Q: What is the target, and where does the binder sit?

A: The target is the sulfur carrier protein FdhD from Pseudomonadota. The site is a largely nonpolar face of strands, bordered by loops and helices. All structures and binding effects here are computed predictions, not measurements.

Q: The target sequence is: MADHRDEAPEGTRTYALRRLPLTDGGMNLHDVVRTVPLEVPVAIEFGGIGYAVMMATPIDLPDFIAGFAISEGLASLDEIETPAIVMHGGGWIARMPIPARSTERVAQRARTRLSESGCGLCGMDSIAAVLAPLPPLTARPGGDAAAVAHALASLGERQTLGRASGATHIAALCLADGRIVMAREDVGRHNALDKLIGAAAAADLGFADHFVLMSSRCSQELVEKCVRAGIPALVTISAPTSFAVDRAREAGLTLLCLARRDSALVANDPLGLFAP

The starting design, a helical minibinder of 71 residues, is: DREFWEEVAELARRINDLENGKIKYELTQKLFEVMKLAIDAAEGEVDPEEAERRISRLMREIREQLREQEQ

The predicted pose of the binder on its target:
């Protein structure tokens, strides 16, 4: 019992906490040991330019920065070069080159944000990002109802951090028959997807005839990251927003949400994969 | 050390919650520089005492601007 100090999976920390039972008025308040995922600052540098400081779980960081470059539209899957990761204590810098054609875009985004007085917008949900047209999806999705059920049934086996801590999101790349071939985890759902995209790029895996399964809610940002990365189908365990559904329909992204062992809501199916 | 990086993480969260995009970007760049100085000093790339002075100044500036934005 007392040997949990540093036995937790990488990317987690163990705490001595107390459980307060709510059904007995707190009479059985008792000590417990709880493992939680780490959330640390990761400074992102593209082409020598400081781009962002992201809060992430510090595992699979080469995949993270590579996927982030792709989902930001700065590089394609076949343009990823080896990232460099540097750390000291609890802080990380992730560095990656980007294609020369994207260097001006990174600098322009920096200049635009610096020159905009009183903007008030932030993150991936800025008005400019929300209104920008998405590239066309060219890859065909794979899967059917049985494949989605198969992937859902096996997802827990791939969620190493989530099993240890219960507080991560997982993104899984699934074949048309529902087998999970790759999975990545993070405290942030967008980070988990970026890690998966980067891992796929490093493995020379495309997304054609596949689908991505995520344990999270479906945000507009997840939809846009999928489309920019060429992911043709997204399945989320939790609910979408109206904006996420509308963006998926605009882009032609196959989208299933509220996916459970016994049902899923088909929010968009432009190719009829889930029609009887 | 652990206390330093925990403060960096707190500042990152507060910066990421800002609605003013210009200020958010400016503070993000300052925090990036803080992190880079700390790591470079640990790697022997910059003088540790110079790095500490610059970090202290940048952190003070970030804290002050965050307080102004959060009022």
């Amino acid at each position: 019992m007392a040997d949990h100090r540093d036995e937790a999976p990488e990317g987690t920390r163990t705490y001595a906490l107390r459980r307060l039972p709510l059904t007995d008025g707190g009479m059985n308040l008792h000590d417990v040991v709880r493992t939680v995922p780490l959330e640390v600052p990761v400074a992102i540098e593209f082409g020598g330019i400081g781009y962002a400081v992201m809060m992430a779980t510090p595992i699979d960081l080469p995949d993270f920065i590579a996927g982030f470059a792709i989902s930001e539209g700065l590089a394609s899957l076949d343009e990823i070069e080896t990232p460099a990761i540097v750390m000291h204590g609890g802080g990380w810098i992730a560095r990656m080159p980007i294609p020369a054609r994207s260097t001006e875009r990174v600098a322009q985004r920096a200049r635009t944000r610096l020159s905009e007085s009183g903007c008030g917008l932030c993150g991936m949900d800025s008005i400019a990002a929300v209104l920008a047209p998405l590239p066309p999806l060219t890859a065909r999705p794979g899967g059917d109802a049985a494949a989605v059920a198969h992937a859902l049934a096996s997802l827990g086996e791939r969620q190493t951090l989530g099993r240890a801590s219960g507080a991560t999101h997982i993104a899984a790349l699934c074949l048309a028959d529902g087998r999970i071939v790759m999975a990545r985890e993070d405290v942030g759902r967008h980070n988990a997807l970026d890690k998966l995209i980067g891992a796929a790029a490093a493995a020379d895996l495309g997304f054609a005839d596949h689908f991505v399964l995520m344990s999270s809610r479906c945000s507009q940002e997840l939809v846009e990251k999928c489309v920019r990365a060429g992911i043709p189908a997204l399945v989320t365990i939790s609910a979408p927003t109206s904006f996420a559904v509308d963006r998926a329909r605009e882009a032609g992204l196959t989208l299933l949400c509220l996916a459970r062992r016994d049902s899923a809501l088909v929010a968009n199916d432009p190719l009829g994969l889930f029609a009887p | 050390d652990r206390e330093f990086w925990e403060e960096v993480a707190e500042l990152a969260r507060r910066i990421n919650d800002l609605e003013n995009g210009k200020i958010k970007y400016e503070l993000t760049q300052k925090l990036f520089e803080v992190m880079k100085l700390a790591i470079d000093a640990a790697e022997g790339e910059v003088d540790p005492e110079e790095a500490e002075r610059r970090i202290s100044r940048l952190m003070r500036e970030i804290r002050e601007q965050l307080r102004e934005q959060e009022q």

What does the replacement I39V do to this binder?

A: Ile39, on the binder's second helix, rests against target Val86, Trp92 and Ile93. The replacement is predicted to be neutral, so the starting design remains the incumbent, the best so far. Valine keeps Val86 and Ile93, suggesting that a smaller branched side chain suffices.

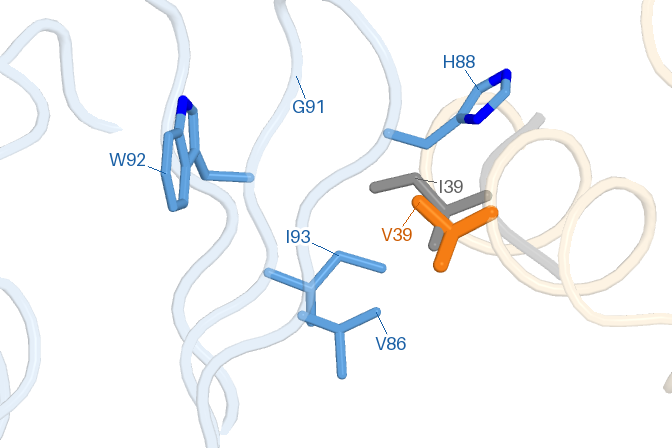
I39V is shown with target Val86, Trp92 and Ile93, the old side chain gray, the new orange and the target's residues blue. Only one of the repeated predictions is pictured each time, with dashes for its possible hydrogen bonds; some don't hold up in repeat predictions, and the text doesn't count them.

Q: What about K36S?

A: Binder Lys36, on the same helix, lies against target Ile93 and near the positive Arg95. This too is predicted to be neutral and is not kept. Serine only grazes Ile93, so lost packing may offset relief from charge repulsion.

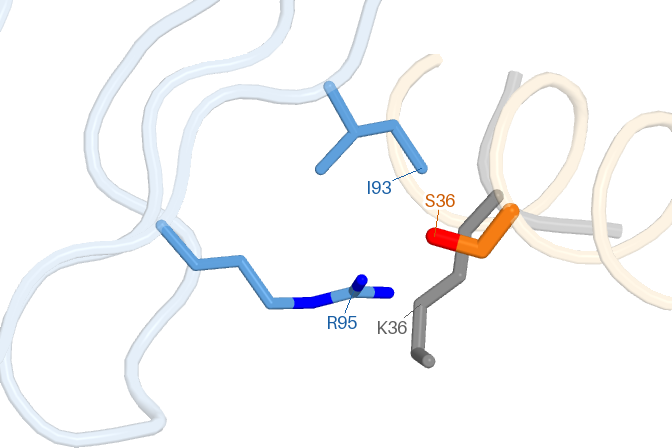
K36S is shown with target Ile93 and Arg95.

Q: And V8N, on the first helix?

A: Binder Val8 meets target Pro41. The prediction is neutral, and the incumbent stays. Asparagine hardly reaches the proline, which suggests that this contact contributes little on its own.

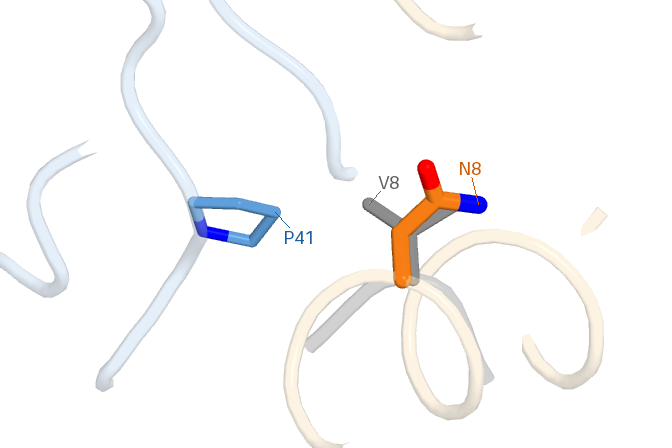
V8N is shown beside target Pro41.

Q: How do N20Y and M35D fare together?

A: Binder Asn20, in the loop, brushes target Gly118, while Met35 on the second helix covers target Pro41, Val42, Ala43 and Val53. The pair is predicted to be strongly deleterious and is dropped. The binder can no longer be placed reliably. Burying a carboxylate on that nonpolar patch is a likely cause, though the replacements cannot be separated.

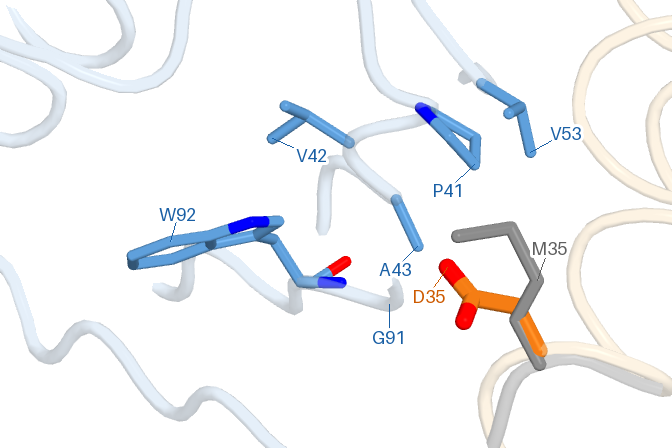
M35D is shown with target Pro41, Val42, Ala43 and Val53.

Q: What happens with F32K?

A: Binder Phe32, a turn from Met35, spans target Ala43, Glu45, Gly50 and Val53. Lysine here is predicted to be strongly deleterious, so phenylalanine stays. No dependable bound arrangement emerges. A flexible, charged chain probably cannot replace a broad ring over these small residues, even with Glu45 nearby.

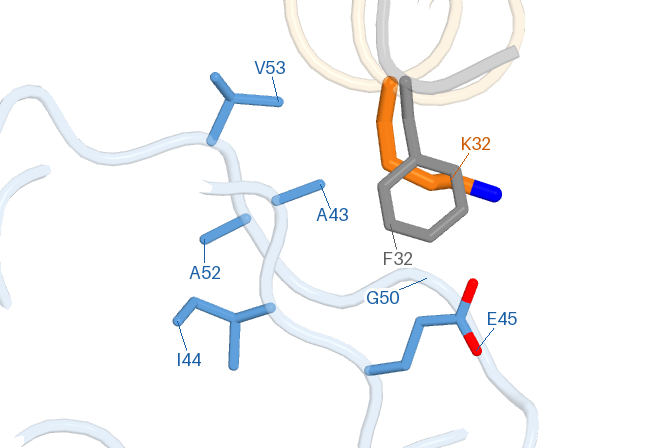
F32K is shown with target Ala43, Glu45, Gly50 and Val53.

Q: What does E43L do?

A: Binder Glu43, further along the second helix, leans on target Val86. The replacement is predicted to be beneficial, and this design becomes the incumbent. Leucine makes no lasting target contact, although binder Phe32 gains one with target Ile44. The contacts do not clearly explain the gain; leucine's preference for helices may contribute.

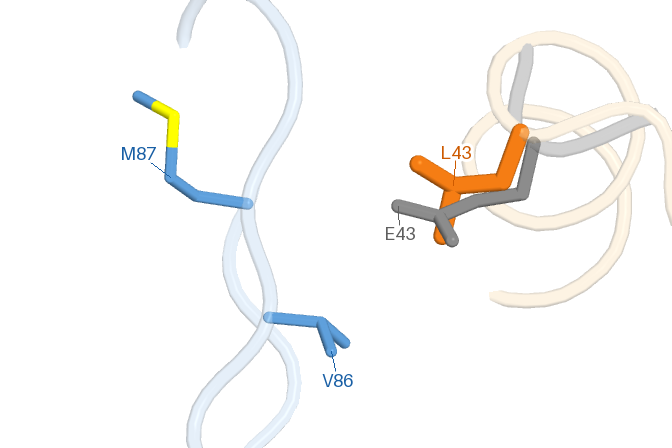
E43L is shown with target Val86 and Met87.

Q: With Leu43 in place, what about G21R?

A: Gly21, in the binder's loop, has no consistent target partner. Arginine is predicted to be beneficial and joins the incumbent. It sits near target Arg113, a like charge that cannot explain the gain. Elsewhere, binder Asn16 gains a hydrogen bond to the backbone of target Val53, while binder Lys22 and Phe32 lose some packing. Replacing a flexible glycine may steady the loop.

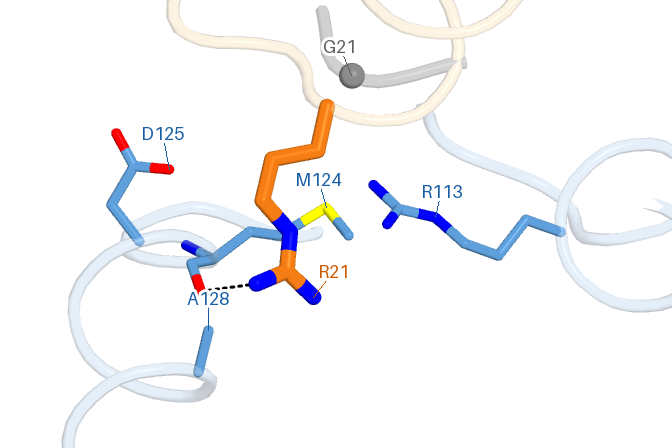
G21R is shown with target Arg113, Met124 and Asp125.

Q: And K22S with L43I?

A: Binder Lys22, early in the second helix, lies against target Leu114, and binder Leu43 now skims target Val86. This design is predicted to be strongly deleterious and is set aside. Serine only brushes target Arg113, Glu116, Ser117 and Asp125, and isoleucine finds no stable partner. Despite new contacts elsewhere, binder Asn16 and Gln29 lose their hydrogen bonds to the target backbone. That may be the cost, but neither replacement is isolated.

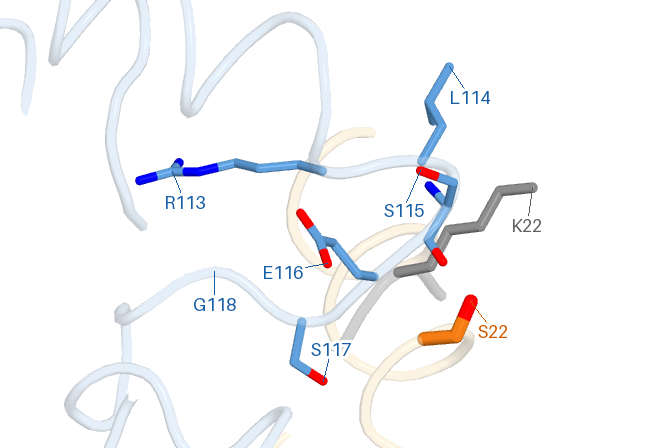
K22S is shown with target Arg113, Leu114, Glu116 and Ser117.

Q: What comes of N20P with Y25A?

A: Binder Asn20 has no regular contact in the incumbent, while Tyr25 on the second helix rests on target Ala110 and Leu114. Together they are predicted to be beneficial, and both are carried forward. Proline lightly meets target Ser126, and alanine just reaches Ala110. Such faint contacts do not explain the result. Proline may stiffen the loop, but either replacement could be responsible.

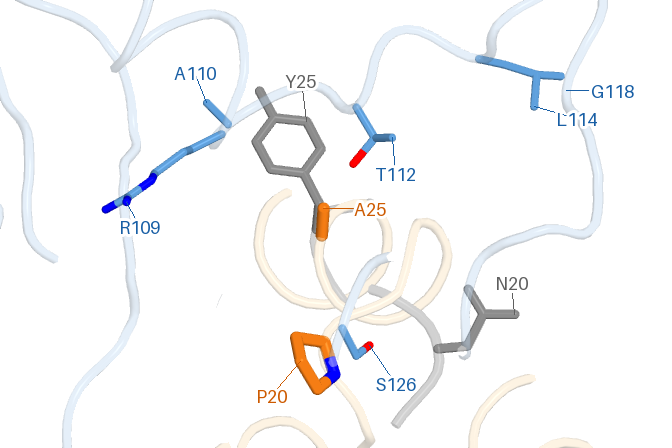
Y25A and N20P are shown with target Ala110, Leu114 and Ser126.

Q: What if A12V is combined with A25Y?

A: Ala12, on the binder's first helix, grazes target Val53 and Met55, as binder Ala25 does target Ala110. The combination is predicted to be neutral, leaving the incumbent unchanged. Valine nestles against target Val53, Met54 and Met55, and tyrosine meets Leu114 and hydrogen bonds to Ser126. Binder Met35 loses its contact with Val53, however, which may cancel those gains.

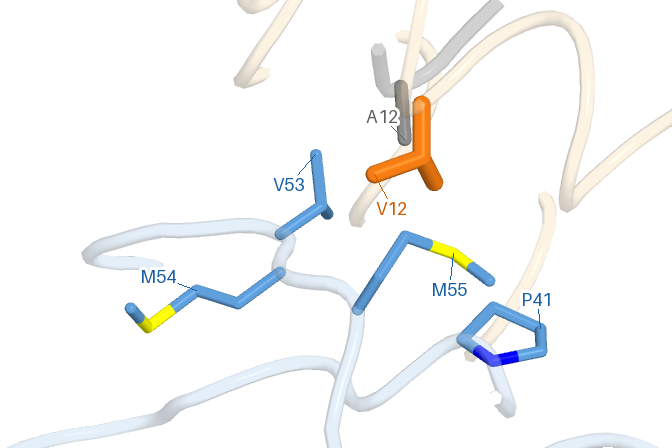
A12V is shown with target Val53, Met54 and Met55.

Q: How about V8T with I39L?

A: Binder Val8 touches target Pro41, and binder Ile39 sits against target Trp92 and Ile93. The predicted effect is strongly deleterious, so neither is kept. Threonine scarcely reaches Pro41, leucine contacts target Met87, His88 and Ile93, and binder Lys22 loses target Leu114. Altering both helices may disturb how the binder seats.

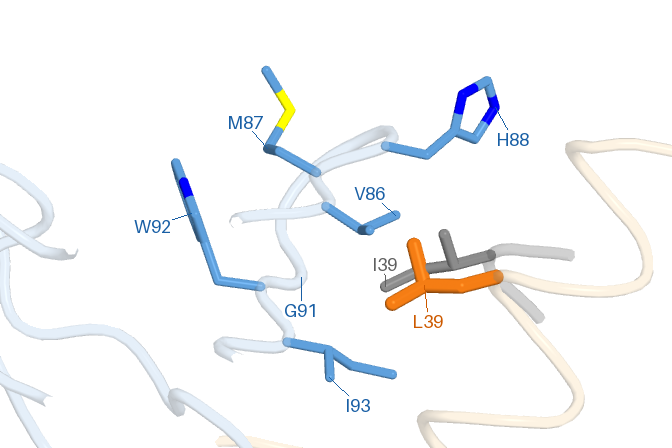
I39L is shown with target Met87, His88, Trp92 and Ile93.

Q: What do A9D and K22Q do?

A: Ala9, on the binder's first helix, fits against target Pro41 and Met55, and binder Lys22 against target Leu114. This pair is predicted to be strongly deleterious and is discarded. The binder shifts: aspartate keeps only Pro41, glutamine holds no contact, and binder Asn16 loses its hydrogen bond. A charge probably suits the nonpolar spot poorly, though losing the lysine may also matter.

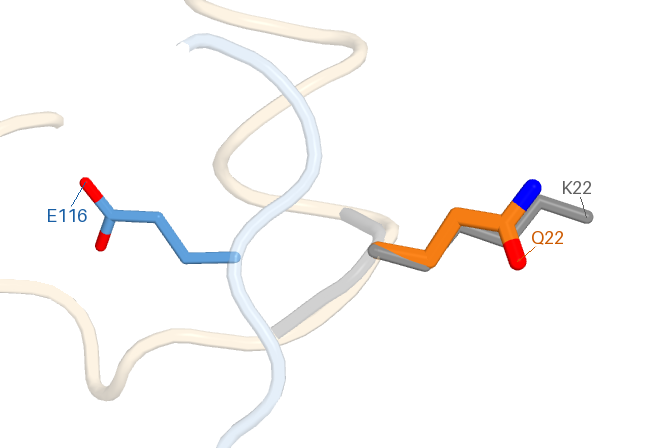
K22Q is shown near target Glu116, with the old binder laid onto the new pose.

Q: And T28E?

A: Thr28, on the binder's second helix, rests on target Ala52. Glutamate is predicted to be strongly deleterious, so threonine stays. The new side chain contacts target Ala52 and Val53, hydrogen bonds to the Val53 backbone and forms a salt bridge with Arg109. Yet binder Asn16 loses its own bond to Val53, and binder Ala9 and Lys22 lose packing. The longer chain seems to gain contacts at the expense of the wider interface.

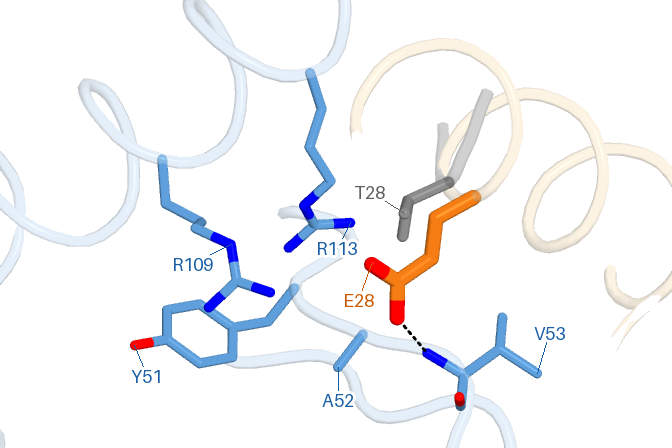
T28E is shown with target Ala52, Val53 and Arg109.

Q: What about K24F?

A: Lys24, also on the binder's second helix, makes no persistent target contact. The replacement is predicted to be strongly deleterious and is not adopted. Phenylalanine only skims target Arg113, while binder Ala9 loses target Met55 and binder Asn16 loses its hydrogen bond. The effect appears indirect, perhaps through a change in how the helices sit.

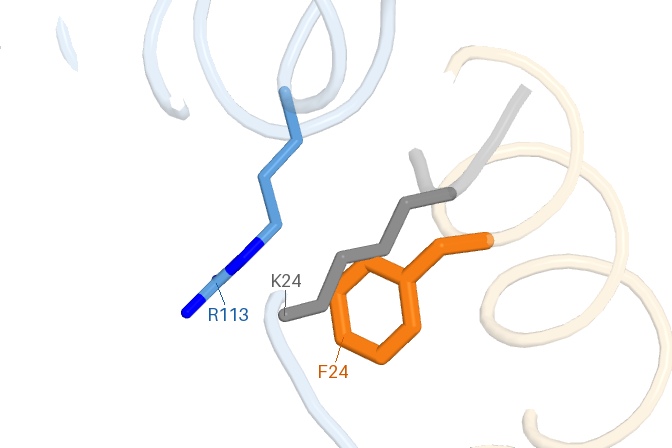
K24F is shown beside target Arg113.

Q: How does K22I fare by itself?

A: Binder Lys22 lies against target Leu114. Isoleucine is predicted to be strongly deleterious, and the incumbent stands. It contacts target Ser115 and Glu116 instead, and binder Ala9 loses target Met55. Serine and glutamine also missed Leu114, so lysine's long, unbranched chain may be what fits, although only this design isolates the position.

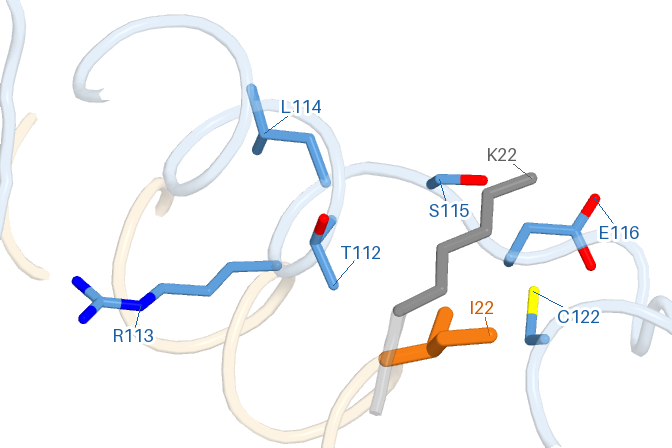
K22I is shown with target Leu114, Ser115 and Glu116.

Q: And I39L alone?

A: Binder Ile39 contacts target Trp92 and Ile93. The replacement is predicted to be deleterious, so isoleucine remains. Leucine again trades Trp92 for target Met87 and His88. Valine also lost Trp92 yet was tolerated, so branching next to the backbone may matter more than that contact. The larger penalty alongside V8T suggests that threonine added harm there.

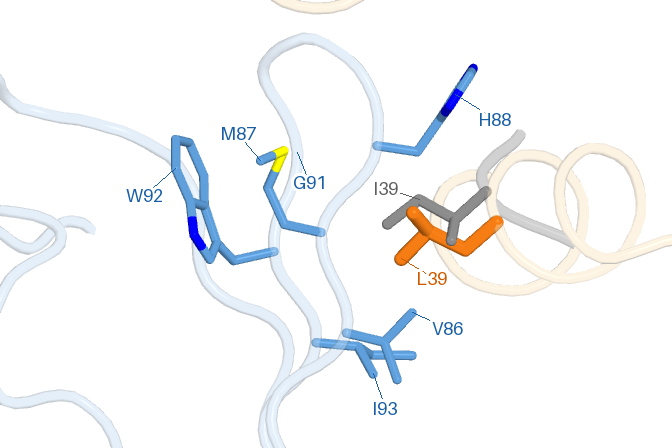
I39L is shown with target Met87, His88, Trp92 and Ile93.

Q: Which design is best overall?

A: The incumbent, carrying N20P, G21R, Y25A and E43L, is predicted to be far better than the start, with a confidently modelled interface.

Its sequence is: DREFWEEVAELARRINDLEPRKIKAELTQKLFEVMKLAIDAALGEVDPEEAERRISRLMREIREQLREQEQ

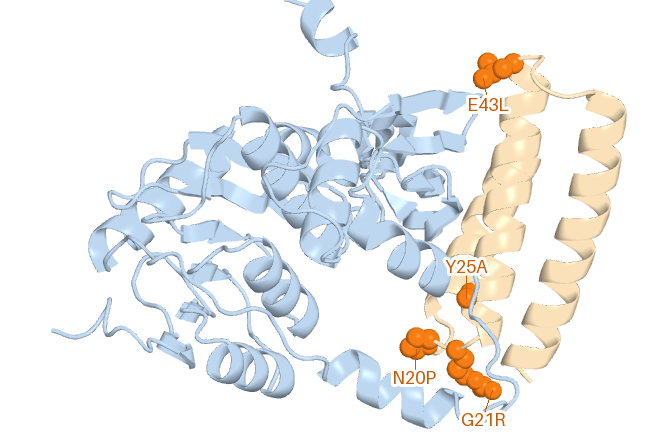
The final complex is shown with the target pale blue, the binder pale orange and the side chains that differ from the start as orange spheres.

Q: What does this target want from a binder?

A: The predictions favor a nonpolar face against the target's strands: aromatic Phe32 over target Ala43 and Gly50, probably Met35 beside it, and isoleucine or valine at binder position 39. They also favor a compact Thr28, probably a small Ala9, and Lys22 reaching target Leu114.

Around this core, binder Asn16 and Gln29 bond to the target backbone, binder Trp5 covers the target's glycine loop, and binder Arg13 pairs with target Glu39, though none of these is varied. Binder positions 8 and 36 tolerate asparagine and serine, respectively. The predicted gains come at the margins, from Leu43, Arg21, and Pro20 together with Ala25.

The predictions disfavor new charges on the nonpolar face, leucine at 39, isoleucine at 22 and phenylalanine at 24. An added contact is not expected to help if it unseats those already there.